# Side-chain swaps in a minibinder against a HicA family toxin

The target is a type II toxin-antitoxin system HicA family toxin from a Poribacteria bacterium, and the binder is a helical miniprotein of 73 residues.

Target sequence: MNQRDTFLDKARRNPNGLQFRAFEQLLHQCGWTQRRQRGSHRAWYSPSGYRLIVQPNRSMAKGYQVRQFLKQYNQEKADEEE

Starting binder sequence: SEEEEQEAKEAALAARMSPANRRVFLAAIRTLKSRGLEDEAKDAYMLALTLVEDGDDGAFARMIRNYVDTVLQ

The site on the target is rich in basic residues. Its strands present Arg36, Arg38 and Arg51 alongside His41, Tyr45, Tyr50 and Ile53, while a helix contributes Tyr64, Gln65, Arg67, Gln68 and Lys71. Binder helix 3 lies mainly against the strands, and helix 4 reaches from target Tyr50 to the target helix.

All structures and outcomes here are computed, and none comes from a binding measurement. Each step makes one or more swaps in the best binder so far, called the parent, and is judged against it.

(1) The first step is E53D/M63E/N66S. In the parent, Glu53 forms salt bridges with target Arg36 and Arg38, Met63 rests against target Tyr50 and Arg51, and Asn66 grazes that tyrosine. The modelled interface deteriorates sharply, leaving no reliable pose. A shorter reach at 53 or a new charge at 63 could be responsible.

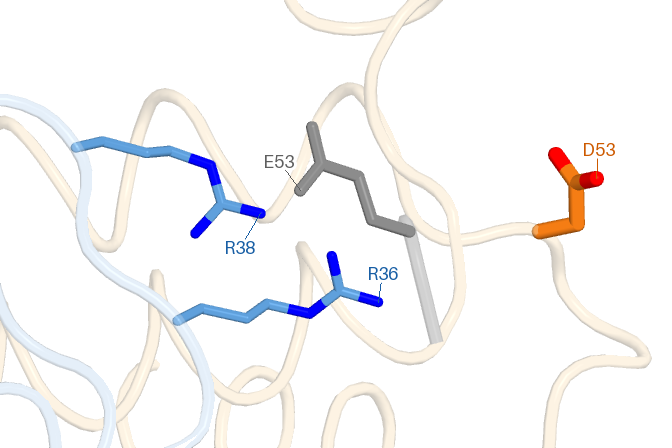
E53D overlaid on the parent's pose near target Arg36 and Arg38, with the old side chain gray, the new one orange and target residues blue. These views use one predicted model apiece and draw its polar contacts as dashes; only those that persist from model to model count as bonds in the text.

(2) A15E/M63Q/T70I changes Ala15, away from the interface on helix 1, Met63, against target Tyr50 and Arg51, and Thr70, against target Arg67 and Gln68. The variant outperforms the parent in silico, and all three swaps are carried forward. Gln63 keeps the Tyr50 contact and hydrogen-bonds to the backbone of target Arg51, while Ile70 meets target Gln68 and Lys71. Either the new bond or the added nonpolar surface may help.

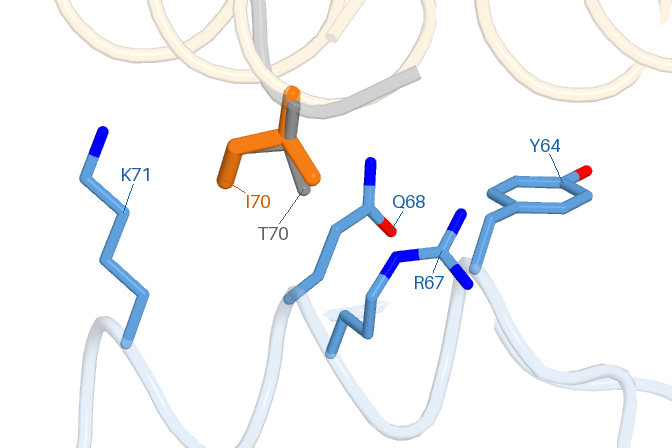
T70I beside target Tyr64, Arg67, Gln68 and Lys71.

(3) D43Y/E53N/N66D/I70M alters both contact helices. Asp43 hydrogen-bonds to target His41, Tyr64 and Gln65, Glu53 pairs with target arginines, Asn66 bonds to target Tyr50, and Ile70 touches the target helix. The modelled interaction gets much weaker, and the binder cannot be placed with confidence. Removing two acids from a basic site is a plausible cause, as is the bulk of tyrosine.

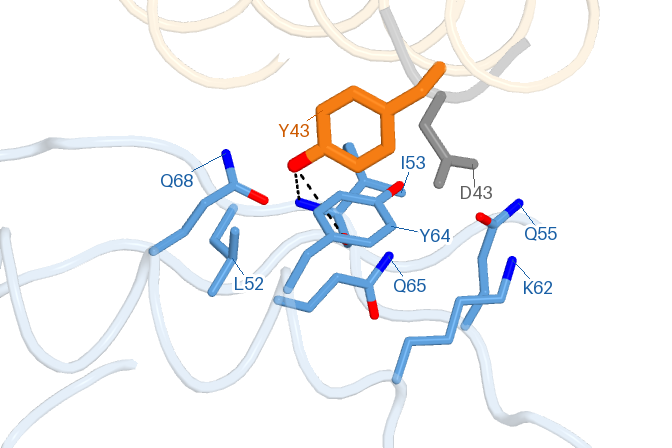
D43Y among target Gln55, Lys62, Tyr64 and Gln65.

(4) Q63E alone replaces the glutamine that lies on target Tyr50 and bonds to the backbone of target Arg51. This design is expected to be a far weaker binder, and no dependable pose emerges. Glutamate has nearly the same shape, so the likely problem is its charge, which is costly to shield from water. It also cannot donate a hydrogen bond.

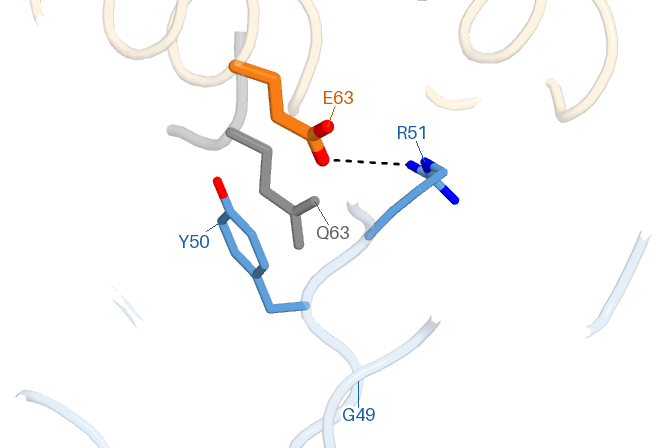
Q63E beside target Gly49, Tyr50 and Arg51.

(5) Q63E/N66S/Y67Q acts on helix 4, where Gln63 and Asn66 contact target Tyr50, and Tyr67 leans on target Tyr64 and Gln68. The variant underperforms badly in silico and lacks a credible pose. Glu63 was enough to do this alone, so little can be learned about the other swaps.

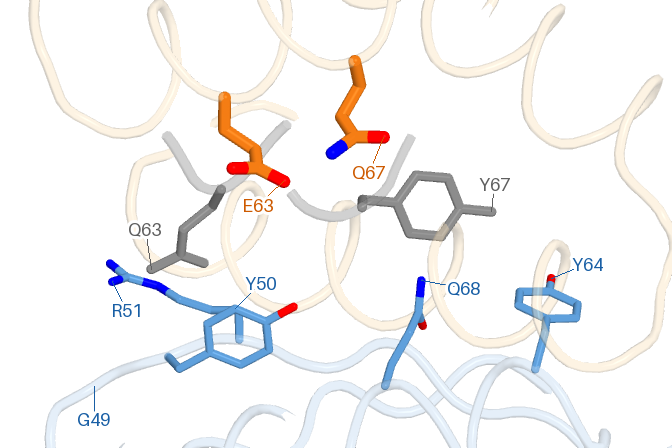
Q63E/Y67Q overlaid on the parent's pose, with target Tyr50, Arg51, Tyr64 and Gln68.

(6) Y67F removes the hydroxyl from the binder ring that sits against target Tyr64 and Gln68. The modelled interface improves, and this design becomes the parent. Phe67 keeps both neighbours, binder Thr50 now touches target Arg51, and the backbone of binder Ile70 bonds to target Arg67. The ring seems to be the useful part, and may settle better without a polar tip.

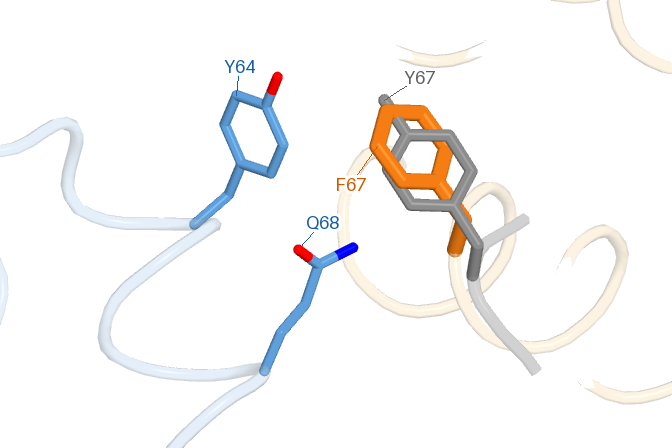
Y67F against target Tyr64 and Gln68.

(7) L51V shortens a helix 3 leucine that lies along target Arg51. The modelled interaction gets weaker. Val51 still reaches the arginine, but binder Met46 loses touch with target Ile53, suggesting that the smaller, beta-branched residue changes how the helix sits.

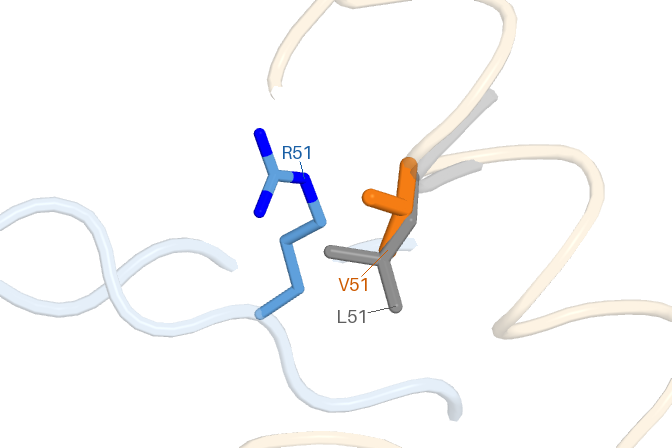
L51V next to target Arg51.

(8) M46F/D54G/F67N/I70L replaces Met46, which contacts target Arg38, His41 and Ile53, and Asp54, which links target Arg36, Tyr45 and Arg51, along with Phe67 and Ile70 opposite the target helix. A large deterioration of the modelled interface follows, with no trustworthy pose. Losing either the acid or the ring at 67 might explain it, and glycine also tends to destabilize helices.

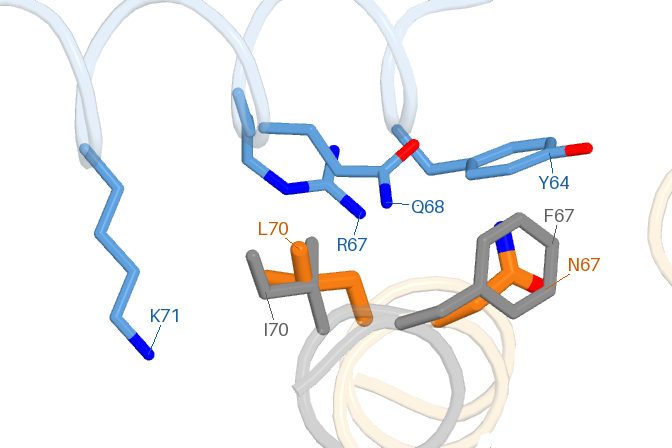
F67N/I70L facing target Tyr64, Arg67, Gln68 and Lys71.

(9) D43R/F67V/I70M/Q73S involves Asp43, which adds a salt bridge with target Lys62 to its hydrogen bonds, Phe67 and Ile70 against the target helix, and Gln73, which brushes target Arg67. The result is expected to be a much weaker binder, and its placement is uncertain. Arginine at 43 may repel the target lysine, while valine probably cannot fill the space left by the ring.

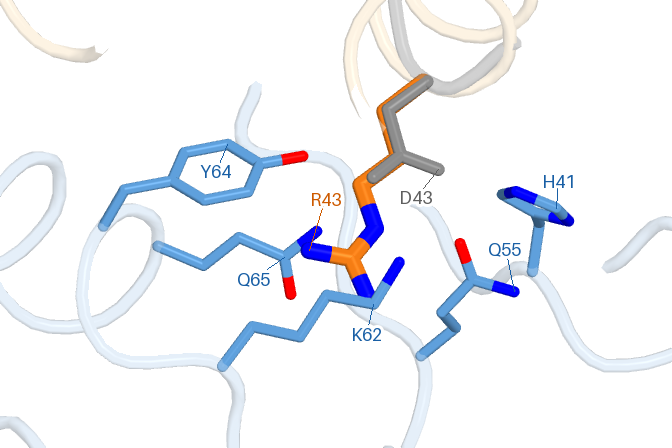
D43R overlaid on the parent's pose among target His41, Gln55, Lys62, Tyr64 and Gln65.

(10) R65N swaps a helix 4 arginine that has no lasting contact with the target. The modelled interaction is essentially unchanged, and the parent is kept. Asn65 makes no lasting contact either, which probably explains the indifference.

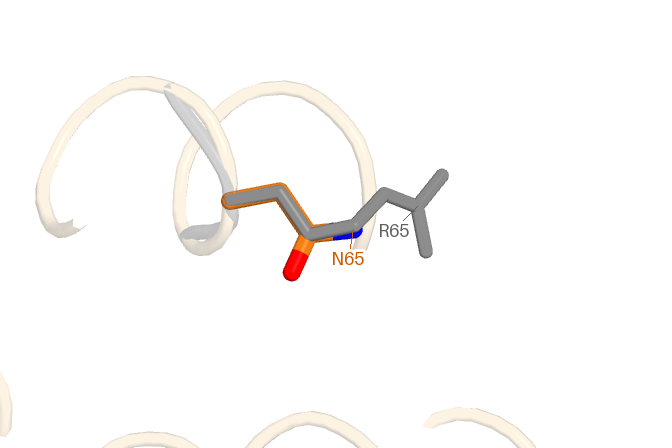
R65N, with no target residue near enough to be drawn.

(11) L47N puts an amide in place of the helix 3 leucine that covers target Arg51 and Ile53. In silico, the variant underperforms by a wide margin. Asn47 hydrogen-bonds to target Gln55 and the Ile53 backbone, but binder Asp43 loses its bonds to target His41 and Gln65, and binder Met46 leaves target Ile53. The new bonds apparently fail to repay the loss of nonpolar surface and the disturbance nearby.

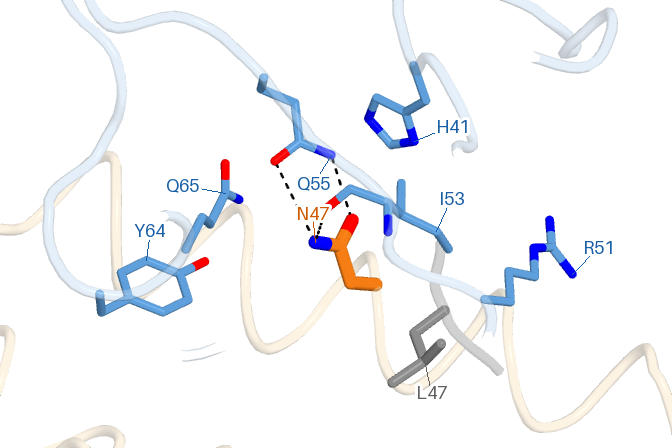
L47N with target His41, Arg51, Ile53 and Gln55.

(12) D43R/M46E/L47E/Q63M changes the polar contact residues Asp43 and Gln63, which meet target Lys62 and Arg51 respectively, plus Met46 and Leu47 over target Ile53. The modelled interaction gets far weaker, with no convincing pose. Charge reversal at 43 and two acids over a nonpolar patch are both likely liabilities.

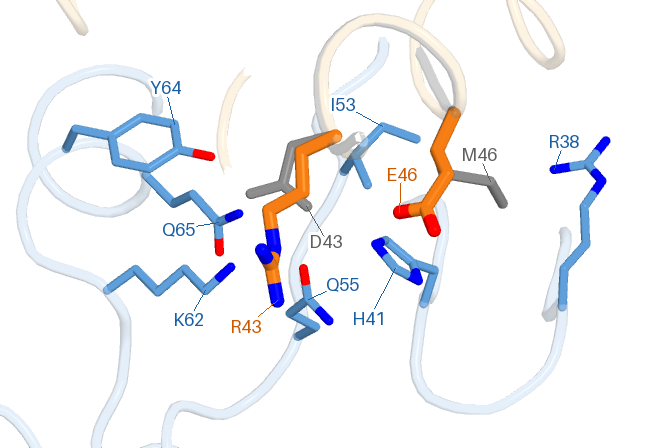
D43R/M46E overlaid on the parent's pose near target Arg38, His41, Ile53 and Lys62.

(13) M46L/L49A/E53A/D54I runs along helix 3, where Met46 and Leu49 touch target Arg38, and Glu53 and Asp54 between them pair with target Arg36, Arg38 and Arg51. The modelled interface deteriorates severely, and no clear pose remains. The simplest reading is that the arginine cluster needs acidic partners, although reduced packing may contribute.

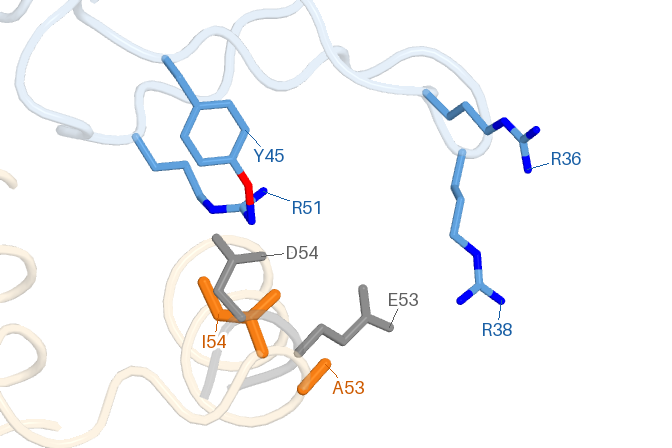
E53A/D54I facing target Arg36, Arg38, Tyr45 and Arg51.

(14) F67N changes only the ring that rests on target Tyr64 and Gln68. The variant is expected to be a far weaker binder and cannot be reliably positioned. Since tyrosine and phenylalanine both support a pose, this position appears to need a broad packing surface that a small amide cannot supply.

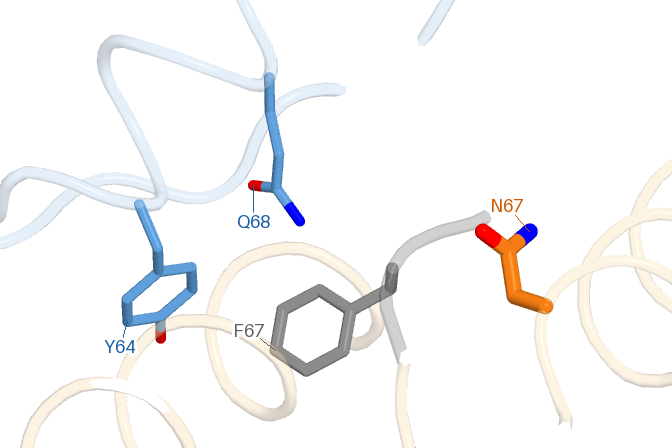
F67N overlaid on the parent's pose beside target Tyr64 and Gln68.

(15) L51I/E53M/D56E/I70V alters Leu51 and loop residue Asp56, both on target Arg51, together with Glu53, paired with target Arg36 and Arg38, and Ile70, against the target helix. The design strongly underperforms in silico. Ile51 and Glu56 still engage the same arginine, but Met53 merely lies against target Arg38, and Val70 no longer reaches target Lys71. Binder Asp43, Met46 and Leu49 also lose contacts. The missing salt bridges at 53 may matter, though no swap is isolated.

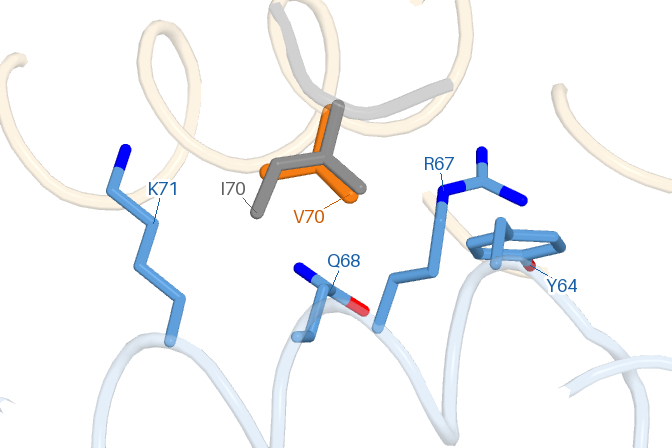
I70V beside target Tyr64, Arg67, Gln68 and Lys71.

(16) A11E/Q63L/R65L/I70T combines two positions without lasting target contacts, Ala11 and Arg65, with Gln63, bonded to the backbone of target Arg51, and Ile70, against target Arg67, Gln68 and Lys71. Here the modelled interaction gets weaker. Leu63 touches target Tyr50 and Arg51 without that bond, and Thr70 loses target Lys71. This roughly reverses step 2, suggesting that at least one of these contacts is useful.

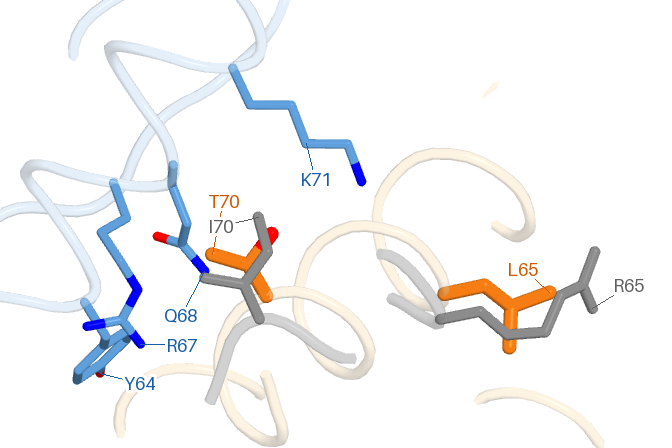
R65L/I70T with target Tyr64, Arg67, Gln68 and Lys71.

(17) M46Y/E53D/A59S/N66A replaces Met46, on target Arg38, His41 and Ile53, the arginine partner Glu53, the noncontacting Ala59, and Asn66, bonded to target Tyr50 and Lys71. The variant performs about as well as the parent in silico and is not adopted. Tyr46 keeps the methionine's contacts, Asp53 pairs only with target Arg38, Ser59 skims target Arg51, and Ala66 disengages. Unless gains and losses cancel, these swaps seem tolerable, which points to Glu63 as the main problem in step 1.

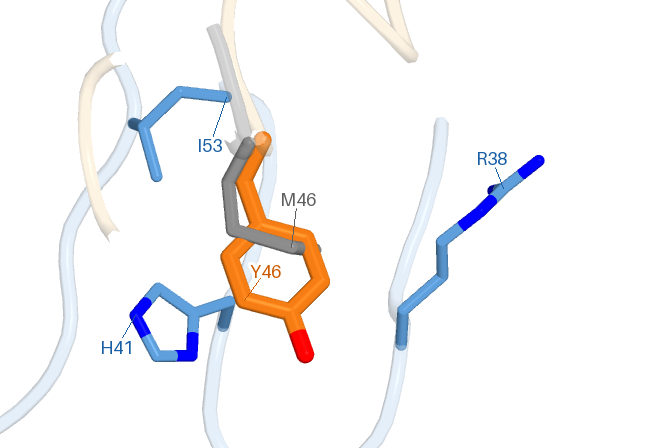
M46Y against target Arg38, His41 and Ile53.

(18) K42E/A44L/R65N/N66S changes Lys42, Ala44 and Arg65, none in sustained contact with the target, and Asn66, bonded to target Tyr50 and Lys71. The modelled interaction gets stronger, and all four swaps enter the parent. Glu42 now touches target His41, Ser66 only grazes target Lys71, and Leu44 and Asn65 stay clear of the target. Exchanging lysine for glutamate near a basic surface plausibly helps, but the contacts do not establish which swap is responsible.

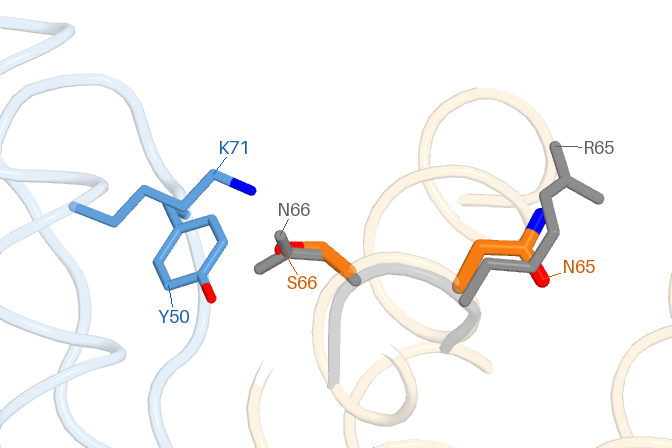
R65N/N66S near target Tyr50 and Lys71.

(19) E40M/L47N/L49Y/E53T spans helix 3, where Glu40 touches target Tyr64, Leu47 covers target Arg51 and Ile53, and Leu49 and Glu53 both meet target Arg38. The modelled interface deteriorates greatly, leaving the pose unresolved. L47N was very damaging alone and may account for much of this, perhaps compounded by the loss of two acids.

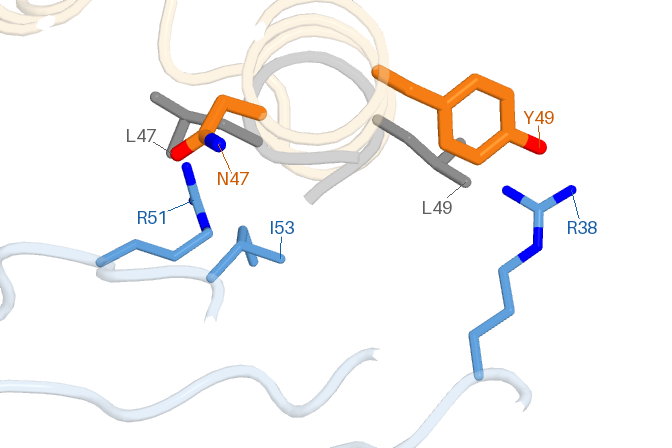
L47N/L49Y with target Arg38, Arg51 and Ile53.

The best design overall comes from step 18 and carries A15E/K42E/A44L/M63Q/R65N/N66S/Y67F/T70I. Its interface is predicted with confidence, and it is expected to be a far stronger binder than the starting design.

Final binder sequence: SEEEEQEAKEAALAERMSPANRRVFLAAIRTLKSRGLEDEAEDLYMLALTLVEDGDDGAFARQINSFVDIVLQ

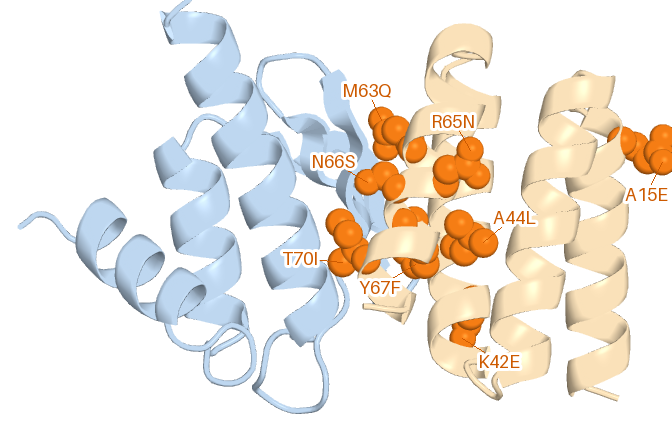
The whole final complex, with the target pale blue, the binder pale orange and side chains that differ from the start as orange spheres.

Against this target, the predictions favor a binder whose helix 3 places acids on either side of a nonpolar centre. Asp43 serves target His41, Lys62, Tyr64 and Gln65, while Glu53, Asp54 and the nearby Asp56 meet target Arg36, Arg38 and Arg51. Between them, leucine is preferred at 47 and 51, and position 46 appears to accept methionine or tyrosine. The case for the acids rests on their contacts and on combined swaps, whereas single swaps support both leucines.

On binder helix 4, the predictions favor phenylalanine at 67 against target Tyr64 and Gln68, and the combination of glutamine at 63 with isoleucine at 70. Positions 65 and 66 seem more permissive. They disfavor glutamate at 63, asparagine at 47 or 67, valine at 51, and combinations that strip the acid from 43, 53 or 54. Extra hydrogen bonds do not appear worth having when they displace the central nonpolar packing.